# Substitutions in a nanobody designed against thioredoxin domain-containing protein 17

The starting design was a nanobody that sat against the C-terminal region of thioredoxin domain-containing protein 17, covering a strand, the helical stretch after it and the end of the chain. The effects on binding described here are plausible, but they and the structures were computed rather than measured.

Target sequence: MARYEEVSVSGFEEFHRAVEQHNGKTIFAYFTGSKDAGGKSWCPDCVQAEPVVREGLKHISEGCVFIYCQVGEKPYWKDPNNDFRKNLKVTAVPTLLKYGTPQKLVESECLQANLVEMLFSED

Starting nanobody: QVQLQESGGGLVQAGGSLRLSCAASGYTDRLWYTGWYRQAPGKEREFVAAITSRGSTYYADSVKGRFTISRDNAKNTVYLQMNSLKPEDTAVYYCAAKEYSDDSPSYWGQGTQVTVSS

The predicted pose of the binder on its target:
């Protein structure tokens, strides 16, 4: 069974530090709407896609890193100048991507188990 | 701009075979994958198979072992070989292609009907 490292972060600064701490490793990142104090996400599509993405992790290669990133509150996310949009060109949630490459799946694509498998498996 | 044109659909008896073709024209060098989706009457469009620019292939569980996707780079054409067809494979089959970093498949064909009679 492939072993991968999972890192949970909130906000862009924590995401950036997680990437730096895993420099040299293959990094996949899932960007999702943040949860409130009661655990409720403002992004229903992200909640729907999360189990599909989690099942897809069985295809991940040994030694990879998976970053689970809550992007912040809805008003911050809707700001066109937020750090995710400016620095990562992540403009939709949910987004699943292979960091440092142009390979990403957005919104309803994250619901397609075979596309998620493709992202985790494709070199 | 990429344009996709499907062909090869038709009527076939259960257990039979068909080969669909998706000919691409235009600027194809930014495509990540080309693939097939299908939509049966009254159902949502569903993923069938995809082939990436690097040649890796992916299949829906419902078609694994029966369908094979391939590409002829000289003809800029992607094929879907459909064997052991079942009535539940009846649908309009759409070729689709996605550029890297796009929100959804960037290009769609018009669809080709496949009908499998029992």
């Amino acid at each position: 069974m492939a072993r991968y490292e999972e890192v949970s972060v909130s906000g862009f600064e924590e995401f950036h530090r997680a990437v730096e701490q895993h420099n040299g490793k293959t990094i996949f990142a899932y960007f999702t709407g943040s949860k409130d104090a009661g655990g409720k996400s403002w992004c229903p599509d992200c909640v729907q896609a999360e189990p599909v993405v989690r099942e897809g992790l069985k295809h991940i290669s040994e030694g990879c890193v998976f970053i689970y990133c809550q992007v912040g509150e809805k008003p911050y996310w809707k700001d066109p100048n937020n750090d995710f949009r400016k620095n990562l060109k992540v403009t939709a949630v949910p987004t699943l991507l292979k960091y440092g490459t142009p390979q990403k799946l957005v919104e309803s694509e994250c619901l397609q188990a075979n596309l998620v498998e493709m992202l985790f498996s494709e070199d | 701009q990429v344009q996709l044109q499907e062909s090869g659909g038709g009527l076939v008896q259960a257990g039979g075979s068909l080969r669909l073709s998706c000919a691409a024209s235009g600027y194809t060098d930014r495509l990540w994958y080309t693939g097939w989706y299908r939509q049966a009457p009254g159902k949502e469009r569903e993923f069938v198979a995809a082939i990436t620019s690097r040649g890796s292939t992916y299949y829906a569980d419902s078609v694994k072992g029966r369908f094979t996707i391939s590409r002829d780079n000289a003809k800029n054409t992607v094929y879907l070989q459909m064997n052991s067809l079942k009535p539940e494979d009846t649908a309009v089959y759409y070729c689709a292609a996605k550029e890297y970093s796009d929100d959804s498949p960037s290009y769609w064909g018009q669809g080709t009907q496949v009908t499998v009679s029992s």

Residues are numbered sequentially along each chain, not by an antibody scheme. The binder's Trp32, Tyr33, Phe47 and Tyr58 covered a largely hydrophobic patch around target Leu115 and Met118. In CDR2, Thr52, Arg54 and Ser56 converged on target Glu122. In CDR3, Tyr100 and Ser101 met target Pro102, while Lys98 formed a salt bridge with target Glu109.

## Step 1: Tyr100 to Met and Asp103 to Val

Changing Tyr100 to Met and Asp103 to Val lowered predicted affinity sharply. The tyrosine had rested on target Pro102 and Gln103, whereas the aspartate only grazed the target. No reliable pose emerged, so neither substitution could be singled out.

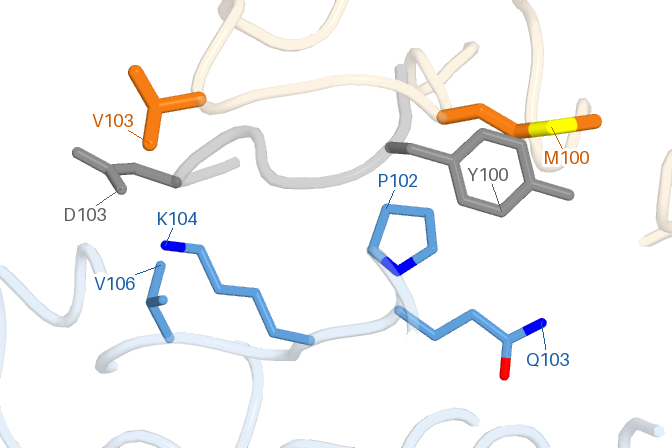
Tyr100 to Met and Asp103 to Val on the earlier pose, with old side chains gray, new ones orange and target Pro102, Gln103, Lys104 and Val106 blue. In every panel, a dashed line is a polar contact in that particular model; the text goes by what most predictions agree on, which may be fewer bonds.

## Step 2: Arg54 to Tyr and Ser104 to Tyr

Arg54 to Tyr with Ser104 to Tyr came out far behind the starting design in the prediction. Tyrosine cannot replace the arginine's salt bridge to target Glu122, and a ring may not fit where the serine sat. The variant could not be placed confidently, leaving both explanations open.

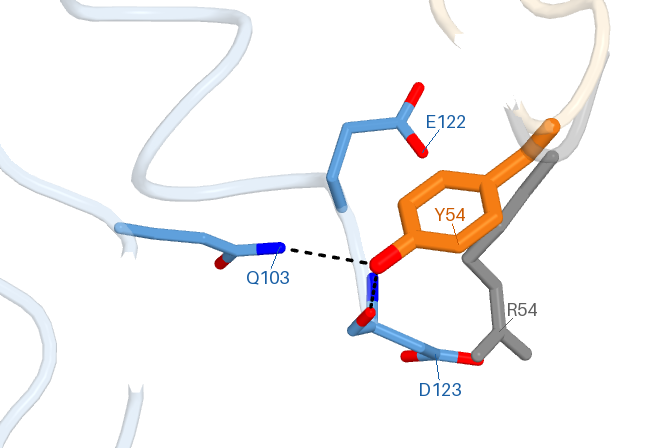
Arg54 to Tyr, with target Gln103, Glu122 and Asp123.

## Step 3: Ser101 to Gly and Ser104 to Gly

The predicted effect of Ser101 to Gly with Ser104 to Gly was strongly positive, and both were carried forward. Gly101 kept the backbone hydrogen bond to target Pro102 and added one to target Lys104, whose backbone also bonded to binder Lys98. Gly104 made little contact. Together, the glycines may have let CDR3 settle against the strand.

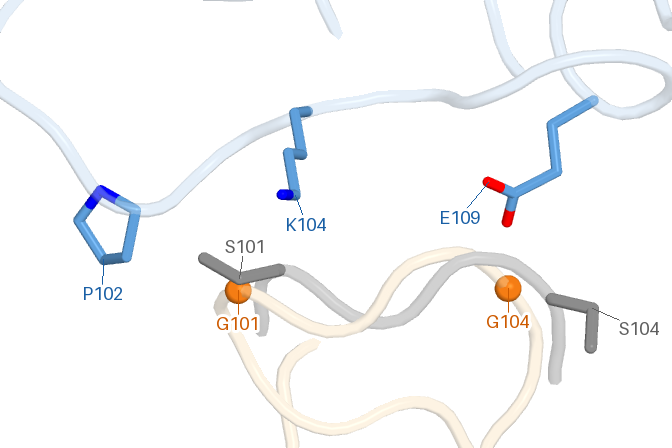
Ser101 to Gly and Ser104 to Gly, with target Pro102, Lys104 and Glu109.

## Step 4: Thr52 to Ile

Thr52 to Ile was expected to give a weaker binder than the best design so far. Isoleucine still lay against target Met118 and Glu122 but could not hydrogen-bond to the glutamate. Although binder Arg54 regained its salt bridge there, the carboxylate apparently preferred a hydroxyl beside it.

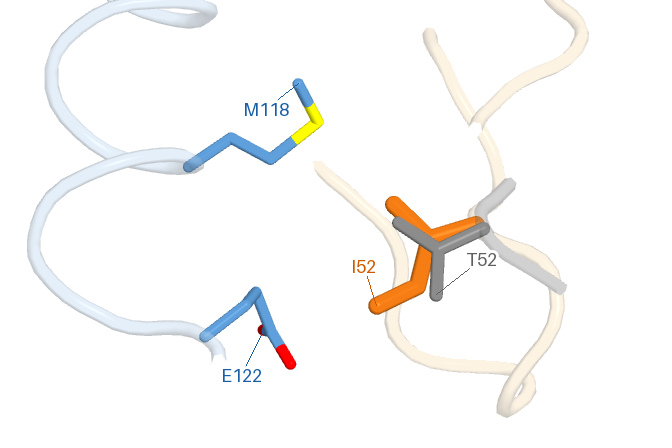
Thr52 to Ile, with target Met118 and Glu122.

## Step 5: Tyr33 to His and Asp102 to Glu

With Tyr33 to His and Asp102 to Glu, predicted affinity was much lower. The smaller ring kept target Met118 but lost Leu115, as did binder Phe47, and binder Tyr58 and Lys98 lost hydrogen bonds. Glu102, replacing a peripheral aspartate, reached target Lys89. Uncovering the hydrophobic patch was a plausible cost.

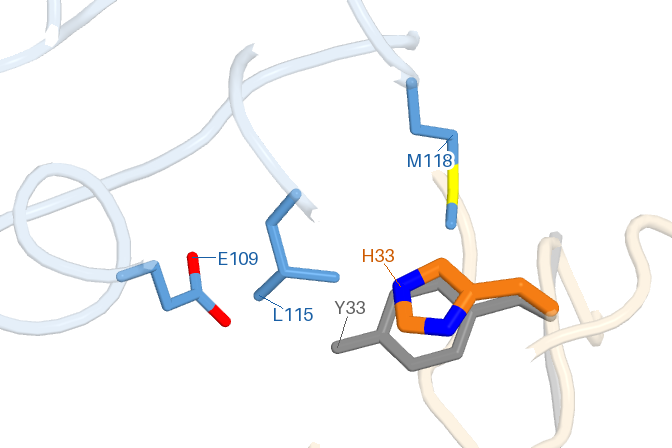
Tyr33 to His, with target Glu109, Leu115 and Met118.

## Step 6: Ser56 to Ala and Gly104 to Ala

Ser56 to Ala and Gly104 to Ala together had a strongly negative predicted effect. Target Glu122 lost hydrogen bonds from both binder Ser56 and Tyr58, and Ala104 found no lasting contact. Either the less satisfied carboxylate or a stiffer CDR3 could have been responsible.

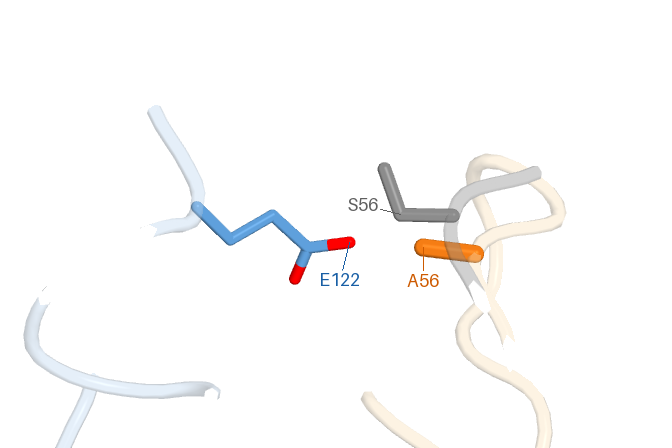
Ser56 to Ala, with target Glu122.

## Step 7: Thr52 to Asn and Tyr100 to Lys

The variant carrying Thr52 to Asn and Tyr100 to Lys fell far behind in the prediction. It gave up the hydroxyl bonded to target Glu122 and the ring lying on target Pro102 and Gln103. Its pose was too uncertain to show what the replacements did.

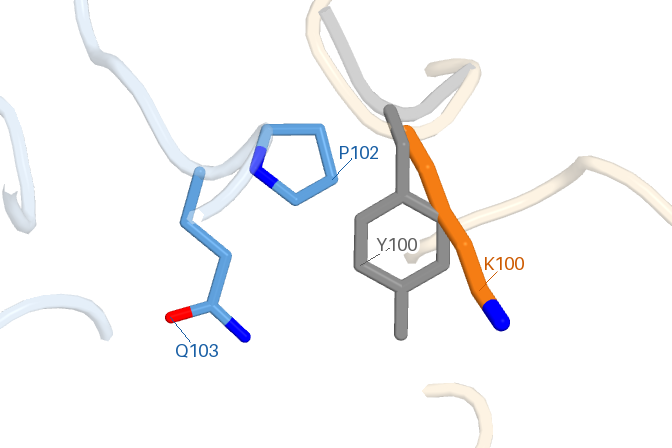
Tyr100 to Lys on the earlier pose, with target Pro102 and Gln103.

## Step 8: Tyr33 to Gln and Tyr100 to Phe

A much weaker binder was expected from Tyr33 to Gln with Tyr100 to Phe. No dependable pose was found. Chemically, losing the aromatic cover over target Leu115 and Met118 was the larger change, although the missing hydroxyl at binder position 100 may also have mattered.

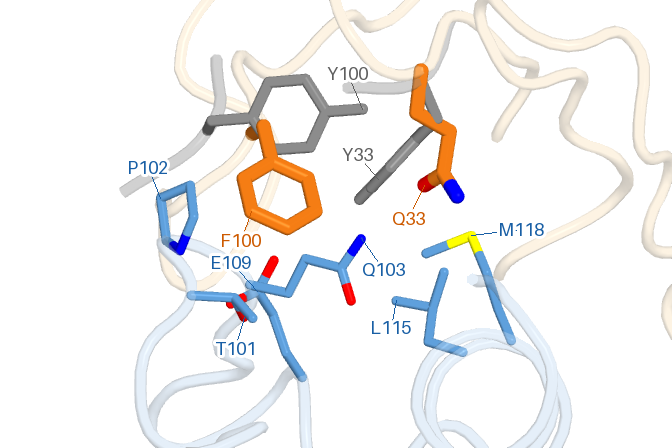
Tyr33 to Gln and Tyr100 to Phe on the earlier pose, with target Pro102, Gln103, Leu115 and Met118.

## Step 9: Arg54 to Leu and Tyr100 to Ser

Predicted affinity dropped steeply with Arg54 to Leu and Tyr100 to Ser. Position 54 was marginal both before and after. Serine retained target Pro102 but not Gln103, and binder contacts with target Glu109 and Glu122 were lost elsewhere, suggesting that the interface had loosened more widely.

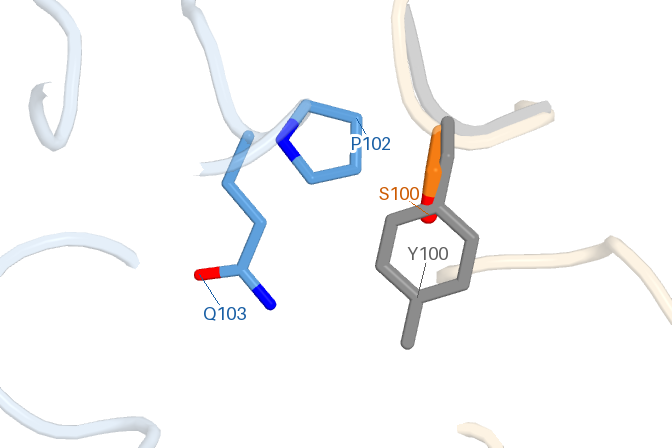
Tyr100 to Ser, with target Pro102 and Gln103.

## Step 10: Tyr59 to His

Tyr59 to His came out ahead in the prediction and joined the two glycines in the best design so far. Tyrosine and histidine both hydrogen-bonded to target Asn114 through their backbone, so the contacts did not explain the gain.

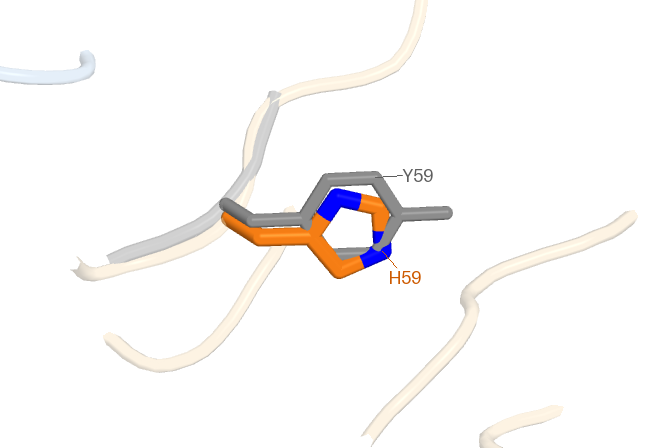
Tyr59 to His, with no target residue near enough to be drawn.

## Step 11: Asp103 to Gly

Asp103 to Gly had a large negative predicted effect. Initially peripheral, this aspartate had by now acquired a hydrogen bond to target Thr91, a salt bridge with target Lys104 and packing against target Val106. Glycine only skimmed the surface, and losing those interactions probably explained the result.

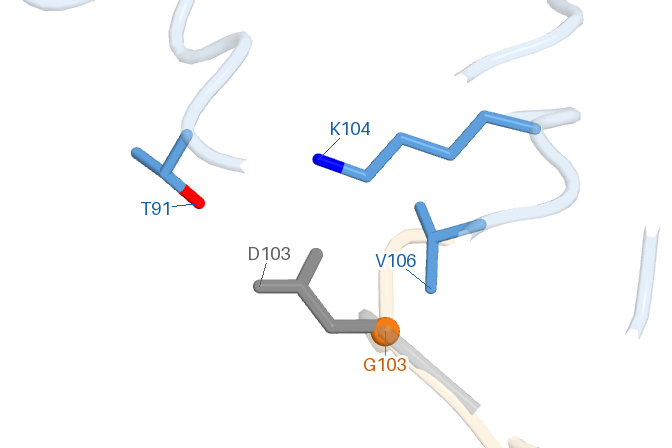
Asp103 to Gly, with target Thr91, Lys104 and Val106.

## Step 12: Trp32 to Tyr and Arg54 to Phe

Combining Trp32 to Tyr with Arg54 to Phe gave much lower predicted affinity. Tyrosine kept target Gln103 and Met118 but missed Leu105 and Leu119, which probably require the broader indole ring. Phenylalanine also lost most of the arginine's contact with target Glu122.

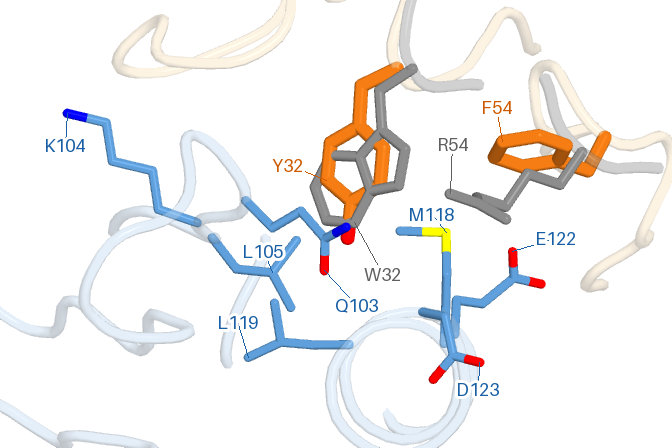
Trp32 to Tyr and Arg54 to Phe, with target Gln103, Leu105, Met118, Leu119 and Glu122.

## Step 13: Tyr100 to Trp and Gly104 to Asn

Tyr100 to Trp with Gly104 to Asn was expected to bind far more weakly. Tryptophan held target Pro102 but lost Gln103. Asparagine pressed against target Lys104, which lost its hydrogen bonds to binder Lys98 and Gly101, perhaps through crowding. A new salt bridge from binder Asp102 to target Lys89 did not compensate.

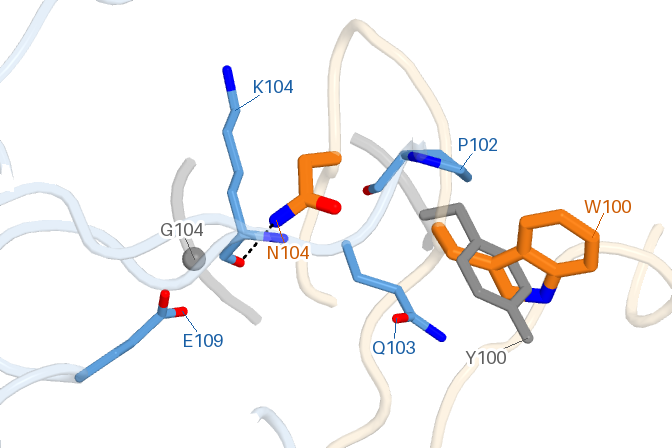
Tyr100 to Trp and Gly104 to Asn, with target Pro102, Gln103, Lys104 and Glu109.

## Step 14: Tyr33 to Trp and Asp103 to Ile

The prediction placed Tyr33 to Trp with Asp103 to Ile behind the best design so far. Tryptophan still covered target Leu115 and Met118 but lacked the tyrosine's hydrogen bond to target Glu109. Isoleucine lost the aspartate's polar interactions yet stayed against target Val106, possibly explaining a smaller penalty than with glycine.

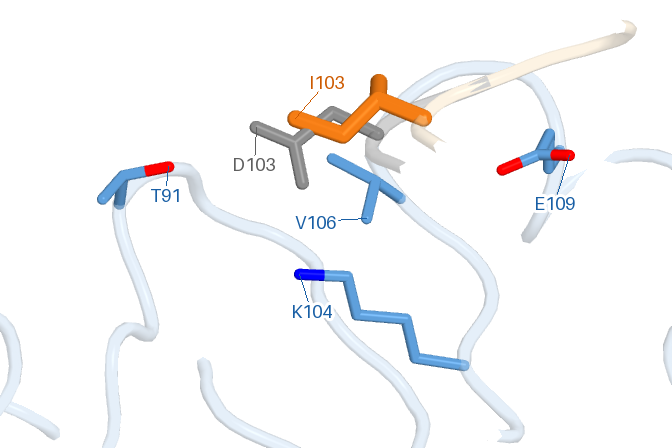
Asp103 to Ile, with target Thr91, Lys104, Val106 and Glu109.

## Step 15: Gly101 to Pro and Pro105 to Tyr

For Gly101 to Pro with Pro105 to Tyr, the predicted effect was strongly negative. No convincing pose remained. Proline, rigid and lacking an amide hydrogen, may have disrupted the glycine's backbone bonds to target Pro102 and Lys104, while tyrosine added bulk where binder Pro105 had met target Glu109.

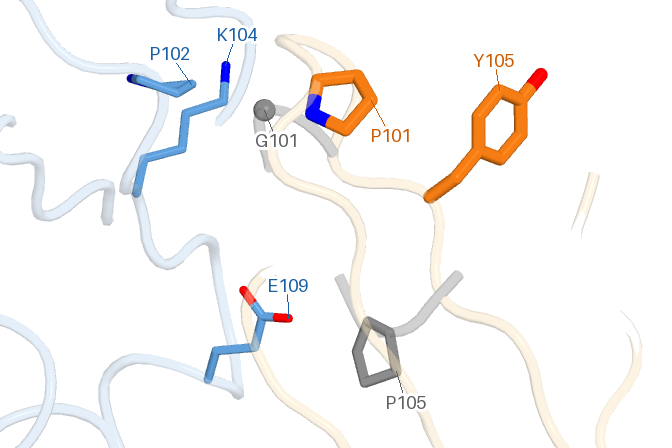
Gly101 to Pro and Pro105 to Tyr, with target Pro102, Lys104 and Glu109.

## Step 16: Asp102 to Glu and Pro105 to Val

Asp102 to Glu with Pro105 to Val raised predicted affinity, and both were kept. Neither new side chain made much contact, so the benefit was probably indirect. Binder Gly104 gained a backbone hydrogen bond to target Glu109 and binder Arg54 reached target Asp123, although binder Tyr33 and Gly101 gave up hydrogen bonds. Tolerance of Glu102 here made His33 the likelier liability in step 5.

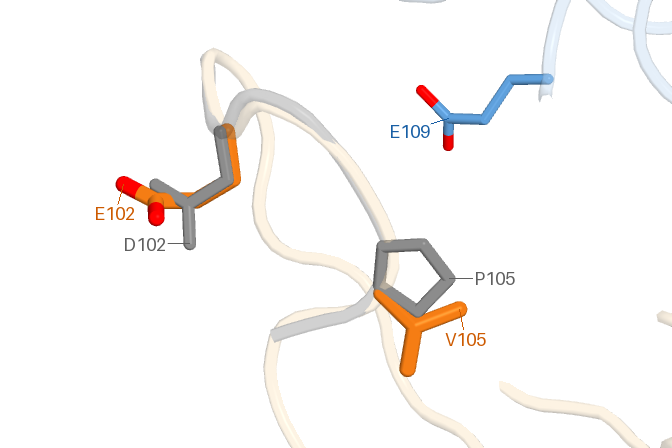
Asp102 to Glu and Pro105 to Val, with target Glu109.

## Step 17: Gly104 to Asp

Gly104 to Asp came out behind in the prediction. The backbone hydrogen bond to target Glu109 disappeared, leaving only slight contact. Charge repulsion or reduced backbone freedom could have accounted for this.

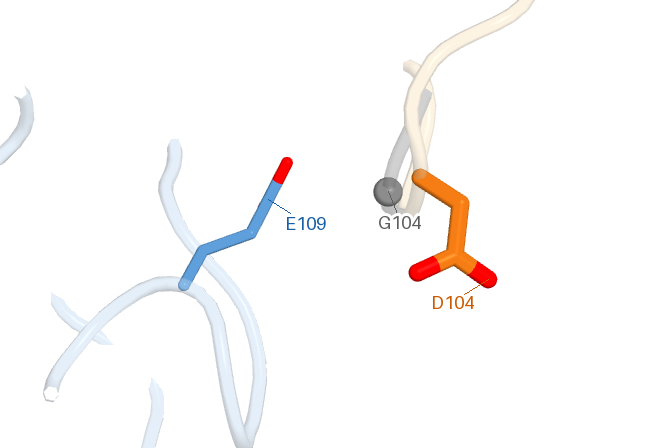
Gly104 to Asp, with target Glu109.

## The final design and what the predictions favor

The best design overall combined Tyr59 to His, Ser101 to Gly, Asp102 to Glu, Ser104 to Gly and Pro105 to Val. It had a confidently modelled interface and was expected to be a much stronger binder than the starting design.

Final nanobody: QVQLQESGGGLVQAGGSLRLSCAASGYTDRLWYTGWYRQAPGKEREFVAAITSRGSTYHADSVKGRFTISRDNAKNTVYLQMNSLKPEDTAVYYCAAKEYGEDGVSYWGQGTQVTVSS

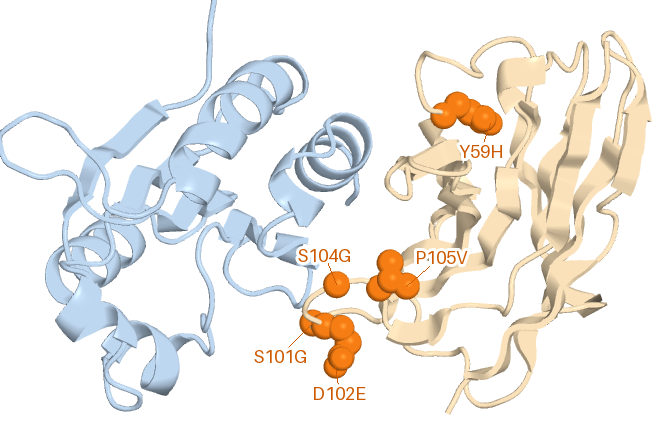
The final complex, with the target pale blue, the binder pale orange and side chains that differ from the start as orange spheres.

The predictions favored large aromatic side chains over the target's hydrophobic patch of Leu105, Leu115, Met118 and Leu119, supplied by binder Trp32 and Tyr33 alongside the unvaried Phe47 and Tyr58. Around target Glu122, they favored the hydroxyl donors of binder Thr52, Ser56 and Tyr58, with Arg54 nearby. Along the strand, the preferred CDR3 had Lys98 paired with target Glu109, Asp103 paired with target Lys104, Tyr100 on target Pro102 and Gln103, and glycines at 101 and 104 bonding through their backbones.

Single substitutions argued against removing the hydroxyl at binder position 52, removing the acidic side chain at 103 or adding one at 104. Smaller side chains at 32 or 33, proline at 101 and replacement of Arg54, Ser56 or Tyr100 also appeared best avoided, although these were tested only in pairs.